How can a small protein cover a patch of oily and aromatic side chains while also satisfying the acids and exposed backbone groups among them? Burying nonpolar surface is generally favorable, but a polar group shut away from water needs a new partner. This is the problem posed by a site on an acetyltransferase from Bacillaceae. All structures and outcomes here are computed, with changes in binding judged by a structure prediction model's interface score rather than by experiment.

The target sequence is: MNYTIQKMTEEAAREILSWTYPVPYDLYNGEVTEESLQEFAENLYYAIEQEGNLVGFYCTGFVAQVPIGYLFQAYPEGYLDIGLGMRPDLTGQGRGMGFMQFIIDSIETNQPLRLTVAAFNKRANALYEKFGFRKVSAFKNANDVEFFVMTREEGNKPCSG

The starting design, a 63-residue minibinder, is: SEEKREEYYEILRKALREDLKSAIQEIESEILNNEDLTEEEKKEEIKEFKQVLDELPYFRALF

The predicted pose of the binder on its target:
């Protein structure tokens, strides 16, 4: 029994927003607020379940971008931005390849893909490179955390859309 | 200043998806071209602006 996609319900959003990651991944911690619930409701977020349990999510579009990146011209048009996250207790257990493959297979688009990842997240960077993503630019946020913008070009993806 | 931080937050929070880039660029330009600010004051205002950008609830980096 593998992963399934569900519509992002408010219940799932509240659970995701309550997840806490260990340092240094606490950058990814959210908070349940009226604004954050509205973000989940108004944008393309998808809950990912395994055996009826919420295990992660992905999103597409501008919500997957880091806003300060616009000061560095990080987001030229022509790409579909993606974001994803896995439940904290499931991270670091060798699930990344299957999870990423499921997300990629679920996104049927003719656009090349783009993502933004913290440079310190070596595990995610390595995973994304295995899926054909290559770093094309970098910028730092207000706290000097470096982010890599990575793109997956048409020639790198496993199937054409 | 705190008043400018609140102003930036409200402008950016209300920006439509298509307008966010323009709003960010306009605010940056207004700071950098403000002749009433010293170079040190411009650097501090840009720092505050960047902090507001990182706090936007609609534009969270997720990985």
């Amino acid at each position: 029994m593998n992963y399934t996609i569900q519509k992002m319900t408010e219940e799932a959003a509240r659970e995701i927003l309550s997840w806490t990651y260990p340092v240094p991944y606490d950058l990814y911690n959210g908070e349940v607020t009226e604004e954050s619930l509205q973000e989940f409701a108004e944008n393309l977020y998808y809950a990912i379940e395994q055996e009826g349990n919420l295990v992660g999510f992905y999103c597409t579009g501008f919500v997957a971008q880091v806003p300060i990146g616009y000061l560095f011209q990080a987001y030229p048009e022509g790409y579909l931005d993606i974001g994803l996250g896995m439940r904290p207790d499931l991270t670091g257990q060798g699930r990344g390849m299957g999870f990423m493959q499921f997300i990629i297979d679920s996104i049927e688009t003719n656009q090349p893909l783009r993502l933004t990842v913290a440079a310190f997240n070596k595990r995610a960077n390595a995973l994304y490179e295995k899926f054909g993503f290559r770093k094309v630019s970098a910028f730092k946020n207000a706290n000097d955390v470096e982010f890599f913008v990575m793109t997956r070009e048409e020639g790198n993806k496993p199937c054409s859309g | 200043s705190e008043e400018k931080r609140e102003e930036y937050y409200e402008i950016l929070r209300k920006a439509l998806r298509e307008d966010l880039k323009s709003a960010i660029q306009e605010i940056e330009s207004e700071i950098l071209n403000n002749e009433d600010l010293t170079e040190e004051e411009k650097k501090e205002e840009i720092k505050e602006f960047k902090q507001v950008l990182d706090e936007l609830p609609y534009f969270r980096a997720l990985f």

The binder's second and third helices lie against target I68, Y70 and L71, and its tail, the loop at the C-terminal end, reaches toward target Y28, Y45 and F57. Each variant is compared with its parent, the best design so far, and its edits carry forward only if it is superior by the score.

What does I24A/R60E/F63M do to the starting design? Computed binding is about the same. Shortening I24 in the second helix gives up target Y70 and leaves only a graze of L71. In the tail, E60 just brushes target V63, while M63 keeps target L84 and trades the phenylalanine's other partners for F99. New hydrogen bonds from binder K21 and Q25 to the target backbone may offset the losses.

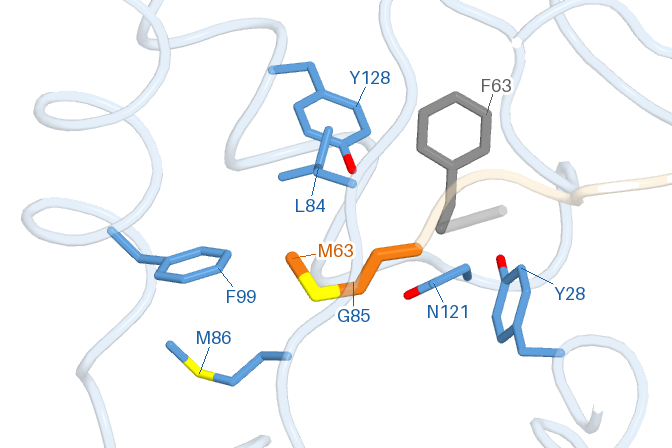
F63M is shown near target Y28, L84 and F99, with the old side chain gray, the new one orange and target residues blue. Only one of the repeated predictions is pictured each time, with dashes for its possible hydrogen bonds; the discussion ignores those that don't recur across predictions.

How does K50I/D54N, in the third helix, fare? The modelled interaction gets weaker, and the binder can no longer be placed reliably. In the parent, K50 lies against target I68 and L71, and D54 hydrogen-bonds to the backbone of target A142. Branched isoleucine may lack lysine's reach, or neutral asparagine may accept that bond less well.

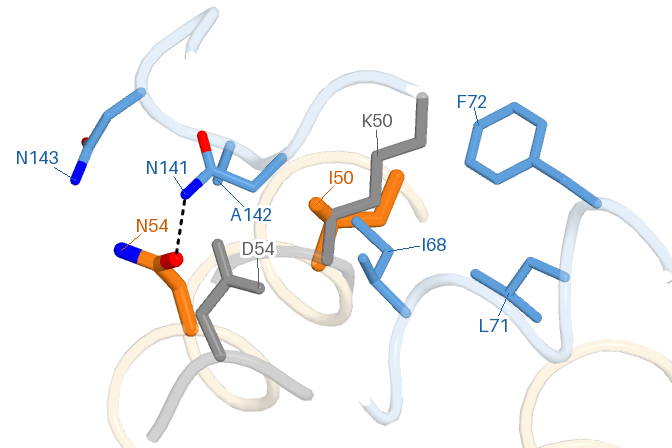
K50I/D54N is shown with target I68, L71, N141 and A142.

What happens when the tail receives L56Y/F59M/L62I? The score is essentially unchanged. Y56 loses the leucine's contact with target P67, M59 moves from target F62 and P67 to Y45, and I62 leaves target Y45 and F57 for Y21 and Y28. The tail seems able to settle in several comparable ways.

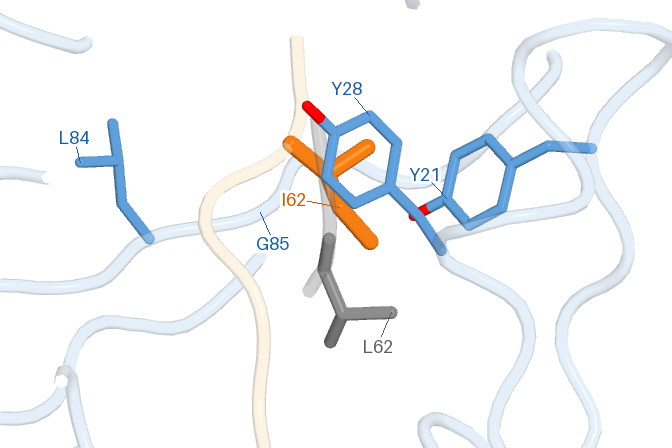
L62I is shown near target Y21 and Y28, with the old binder laid onto the new pose.

What is the effect of R17A/Y58M? Predicted binding holds level. In the loop before the second helix, alanine still touches target F62, so that contact does not require arginine's length. In the tail, M58 exchanges the tyrosine's contact with target E39 for F62, V63 and P67, a reasonable setting for a nonpolar chain.

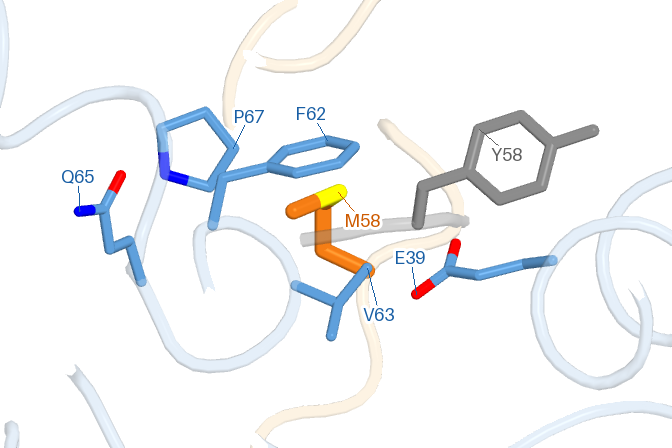
Y58M is shown near target E39, F62, V63 and P67, with the old binder laid onto the new pose.

Where does F59M/L62Q leave the design? It is neither superior nor inferior by the score. M59 leaves target F62 and P67 for a largely aromatic pocket made by L17, F40, Y45 and F57. Q62, displaced from the last two, meets target Y28 and hydrogen-bonds to Y128. These chemically sensible pairings may simply replace what was surrendered.

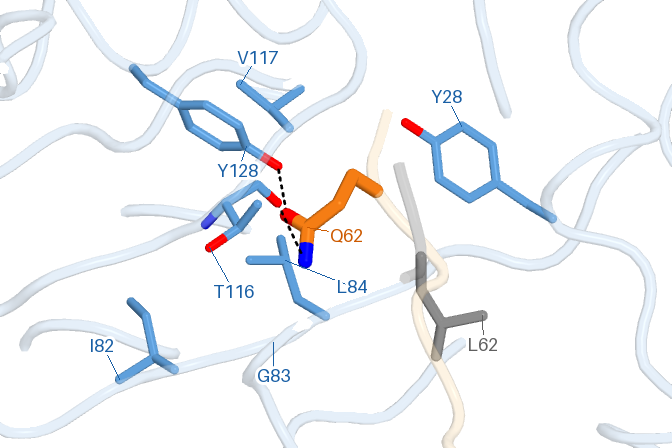
L62Q is shown near target Y28 and Y128, with the old binder laid onto the new pose.

How does the complex respond to L53A/L56T? The pair is predicted to destabilize it greatly, leaving no trustworthy binding arrangement. In the parent, third-helix L53 covers target I68 and L71, and L56 just beyond it meets P67. Shrinking both plausibly strips too much nonpolar cover from this ridge.

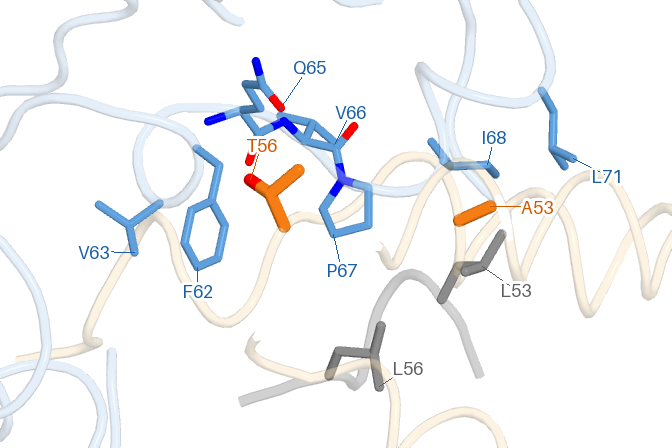
L53A/L56T is shown near target P67, I68 and L71, with the variant laid onto the parent's pose.

What comes of L53K/D54T/R60Y? Computed binding goes down sharply, and the binder's position becomes uncertain. Lysine puts a charge where leucine met target I68 and L71, and threonine may be unable to keep the aspartate's hydrogen bond to target A142. R60 had no consistent partner to lose, which makes the helix edits the likelier causes.

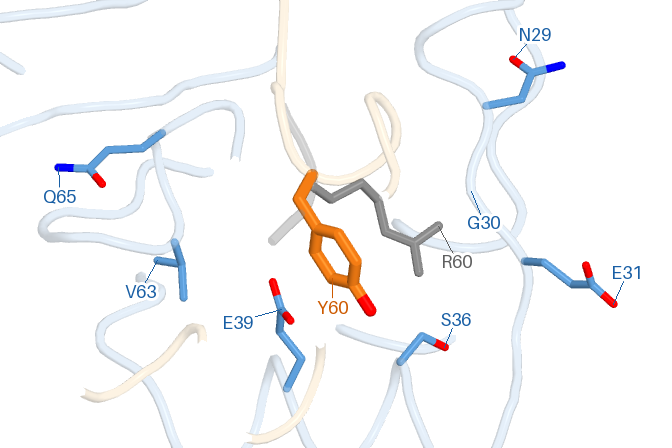
R60Y is shown with target G30, S36, E39 and V63.

What does the model make of L20F/F59T? The interaction is about as strong as before. Second-helix L20 only grazed target Y70, whereas the larger phenylalanine meets both Y70 and P67. T59 gives up the ring's contacts with target F62 and P67 but pairs its backbone with that of V63. Gain and loss may cancel.

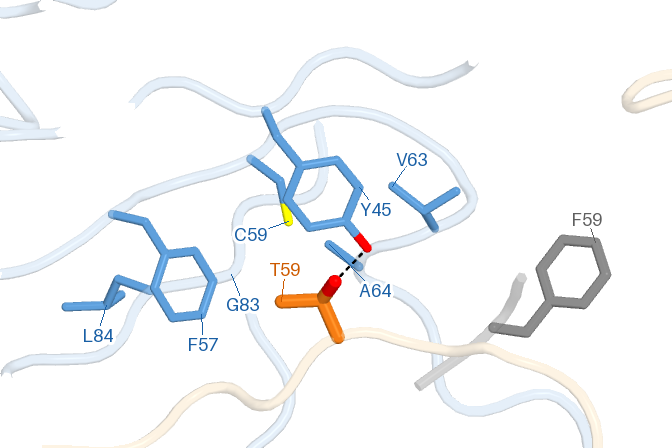
F59T is shown near target F57 and V63, with the old binder laid onto the new pose.

How does K50Y/L53I compare with the parent? Computed binding hardly moves. Y50 keeps target I68 and L71 and extends to A142, while I53 shifts from target I68 and L71 to P67 and I68. Both can present nonpolar surface to the ridge, which may explain why they are tolerated.

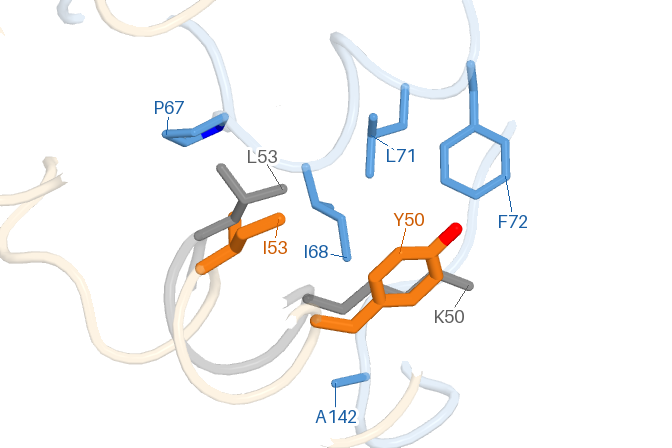
K50Y/L53I is shown with target P67, I68, L71 and A142.

What follows from R17W/R60N, two loop edits? There is no appreciable change in the score. Tryptophan spreads from target F62 onto V63 and P67, and N60, like the arginine, finds no lasting partner. The broader contact alone does not explain the flat result. The starting design remains the parent.

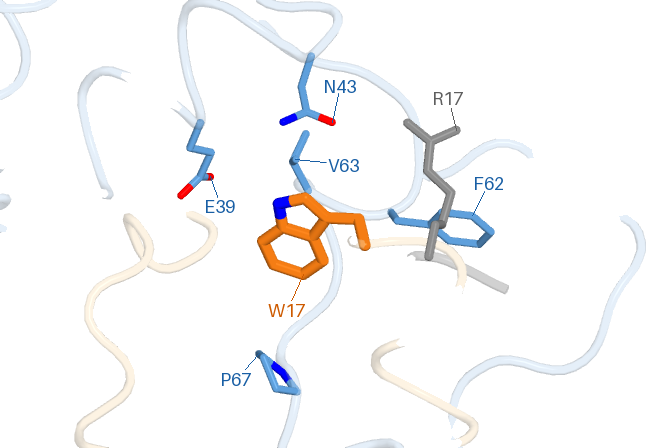
R17W is shown with target F62, V63 and P67.

What about K21A/L53G? This variant is predicted to diminish binding greatly, and the model cannot settle on a placement. Second-helix K21 had rested on target Y70, and L53 on target I68 and L71. The edits cut back both helices' side chains at the ridge, and glycine may also loosen the third helix itself.

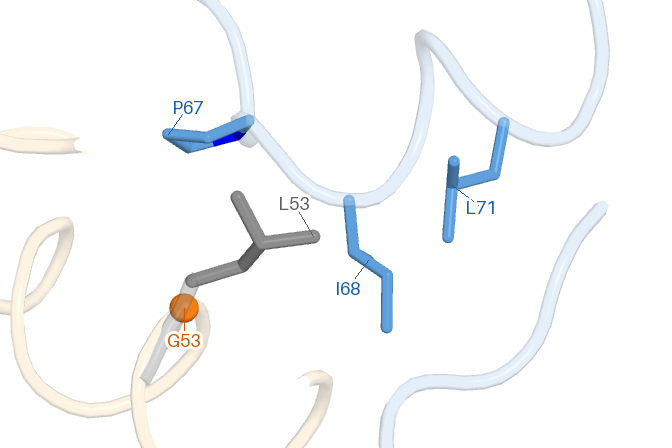
L53G is shown with target P67, I68 and L71.

How does L53F/F59H/L62I turn out? It is inferior by the score, again without a dependable pose. Phenylalanine may be too bulky for the leucine's place against target I68 and L71, and histidine brings polarity where F59 met target F62 and P67. L62I appeared earlier in a neutral variant, so it is the least suspect.

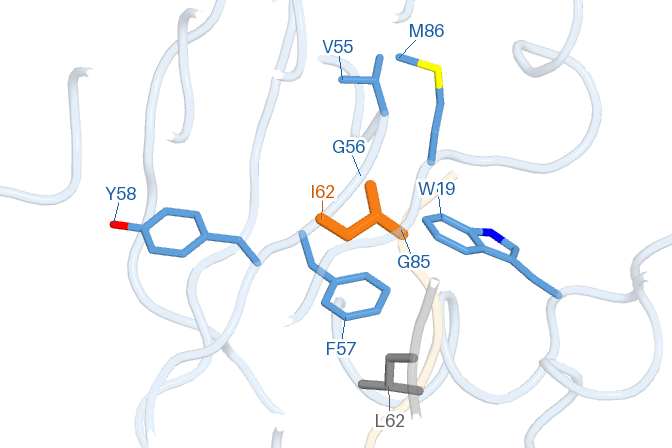
L62I is shown near target W19, F57 and G85, with the variant laid onto the parent's pose.

What results from K50M/L62H? The modelled interaction gets much stronger, and this variant becomes the parent. Where lysine met target I68 and L71, methionine meets I68, F72 and A142, plausibly helped by offering similar reach without a charge. H62 leaves target Y45 and F57 for Y28.

The pose also shifts. Binder R17 now hydrogen-bonds to the backbone of target F62 and Q65, binder L56 loses target P67, and binder F59 occupies the pocket around target F40, Y45 and F57. Neither edit can be credited alone.

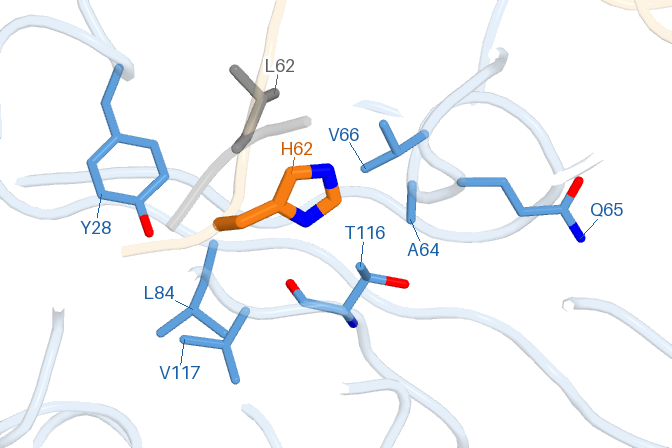
L62H is shown with target Y28, V66 and T116.

What does K21Y/F59I do to this parent? Computed binding falls steeply. The binder's new tyrosine still touches target Y70. I59 keeps target F40 and Y45 but loses I16, L17, G30 and F57, lying instead toward S36 and E39. Incomplete filling of the pocket is a likely cause, although K21Y may contribute.

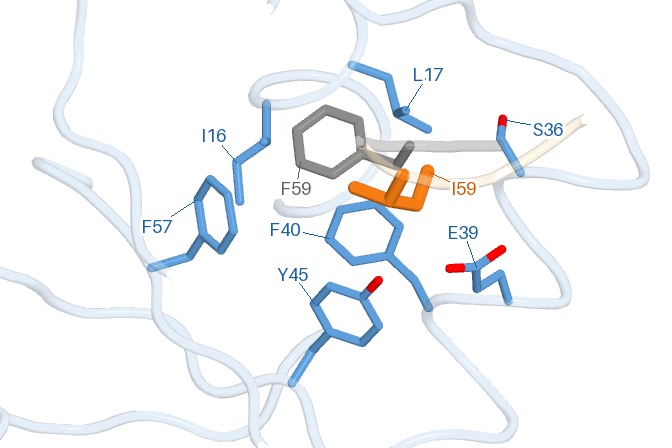
F59I is shown with target L17, E39, F40, Y45 and F57.

How does R17G/M50K/H62L perform? It is predicted to destabilize the complex, and the pose shifts. Glycine forfeits the arginine's hydrogen bonds to target F62 and Q65. K50 returns to target I68 and L71, abandoning F72 and A142, while L62 leaves target Y28 for L84 and G85. Binder E18 also approaches the like-charged target E77. Two of these edits undo the previous gain, which could account for the decline.

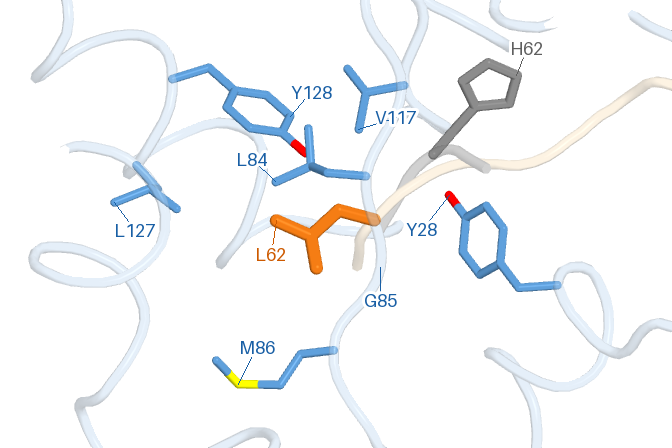
H62L is shown with target Y28, L84 and G85.

What is the outcome of R17G/L53I/F63R? It is predicted to boost binding greatly, so all three edits pass into the new parent. G17 again only skims target F62, showing that the arginine's hydrogen bonds are dispensable here. I53 adds target P67 while retaining I68 and L71, and binder M50 gains L71 too. At the tail's tip, R63 replaces backbone hydrogen bonds to target L84 and Y128 with one to Y28, and also lies against that tyrosine.

Fuller coverage of the ridge and a reseated tail may both help. R17G and L53I each appeared earlier in variants that brought no gain, so the benefit may rest on F63R or on the combination.

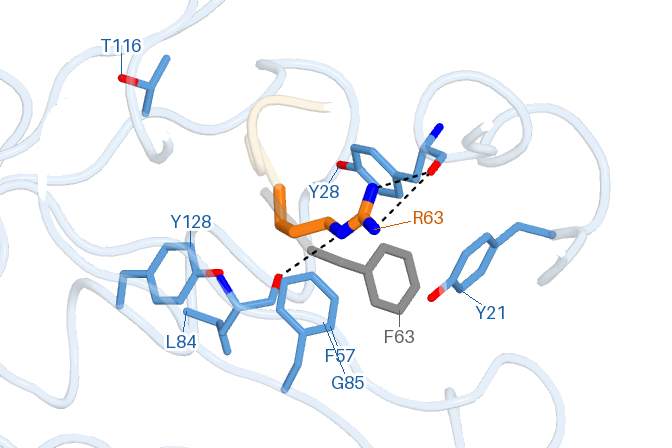
F63R is shown with target Y28, L84 and Y128.

What happens with E18R/I24L? The variant is far inferior by the score. Binder position 18, in the loop before the second helix, leaves target F62 to hydrogen-bond with Q38 and form a salt bridge with E42. L24 keeps target P67 and Y70 but loses L71, as does binder M50. The new charge pairing apparently cannot make up for uncovering that leucine, and may even pull the binder away from it.

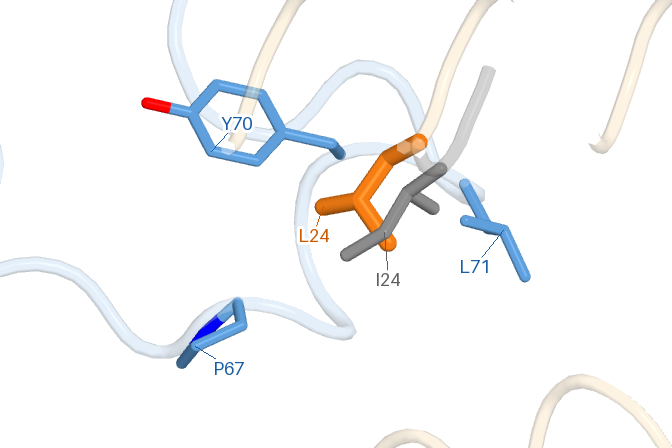
I24L is shown with target P67, Y70 and L71.

How does the tail take F59E/R60I? The modelled interaction weakens. Of the pocket residues, E59 retains only target L17, and it brings an acid alongside target E39. R60, idle in the starting design, hydrogen-bonds in this parent to target E39, F62 and Y70 and lies along V63 and P67. Isoleucine loses all of this and turns to target L27 and Y28. Either mismatch could explain the result.

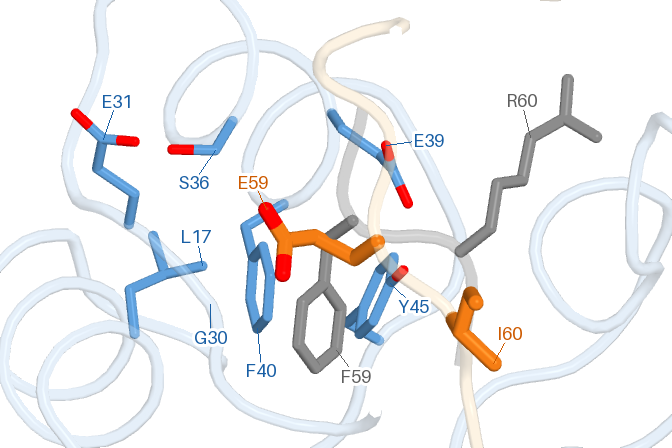
F59E/R60I is shown with target L17, E39, F40 and Y45.

What does L16K/Q51M/Y58Q bring? Computed binding goes down. Loop residue K16 trades the leucine's contact with target E35 for a salt bridge to E42, while third-helix M51 and tail Q58 keep target A142 and P67, respectively. The pose shifts, however, and the unedited F59 loses target L17, G30 and its backbone hydrogen bond to E39. Disturbing that pocket may cost more than the salt bridge returns.

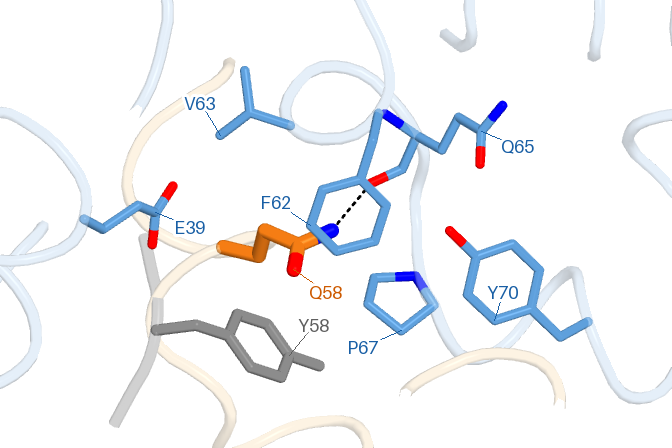
Y58Q is shown with target F62, V63, P67 and Y70.

The best design overall carries R17G/K50M/L53I/L62H/F63R. It is far superior to the start by the score, and its interface is predicted with confidence.

Its sequence is: SEEKREEYYEILRKALGEDLKSAIQEIESEILNNEDLTEEEKKEEIKEFMQVIDELPYFRAHR

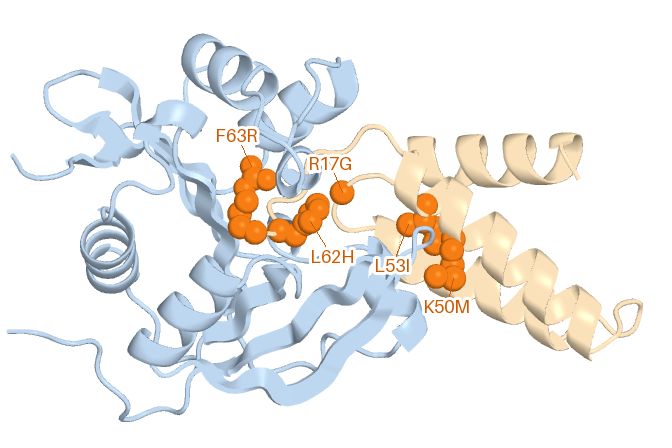
The whole final complex is shown with the target pale blue, the binder pale orange and the side chains that differ from the start as orange spheres.

The predictions favor a binder that covers the target's P67, I68, Y70 and L71 with well-fitted nonpolar side chains, although no edit was tested alone. Isoleucines at binder positions 24 and 53 and a long, uncharged methionine at 50 do this, with K21 resting on target Y70 and D54 hydrogen-bonding to the backbone of target A142. Every variant with a tiny, charged or aromatic residue at 53, or a replacement for D54, lowers computed binding.

In the tail, the predictions favor an aromatic F59 in the pocket of target L17, F40, Y45 and F57, followed by an arginine at 60 that can hydrogen-bond to the target's backbone and Y70. Both positions tolerate edits in the starting pose but appear more demanding once the tail is seated. The tip can be polar, with H62 against target V66 and F147 and R63 against Y28, and binder position 17 needs no side chain. The changes to avoid, by these predictions, are shrinking or charging the residue at 59 in that pocket, and gaining a salt bridge to target E42 at the expense of nonpolar contacts.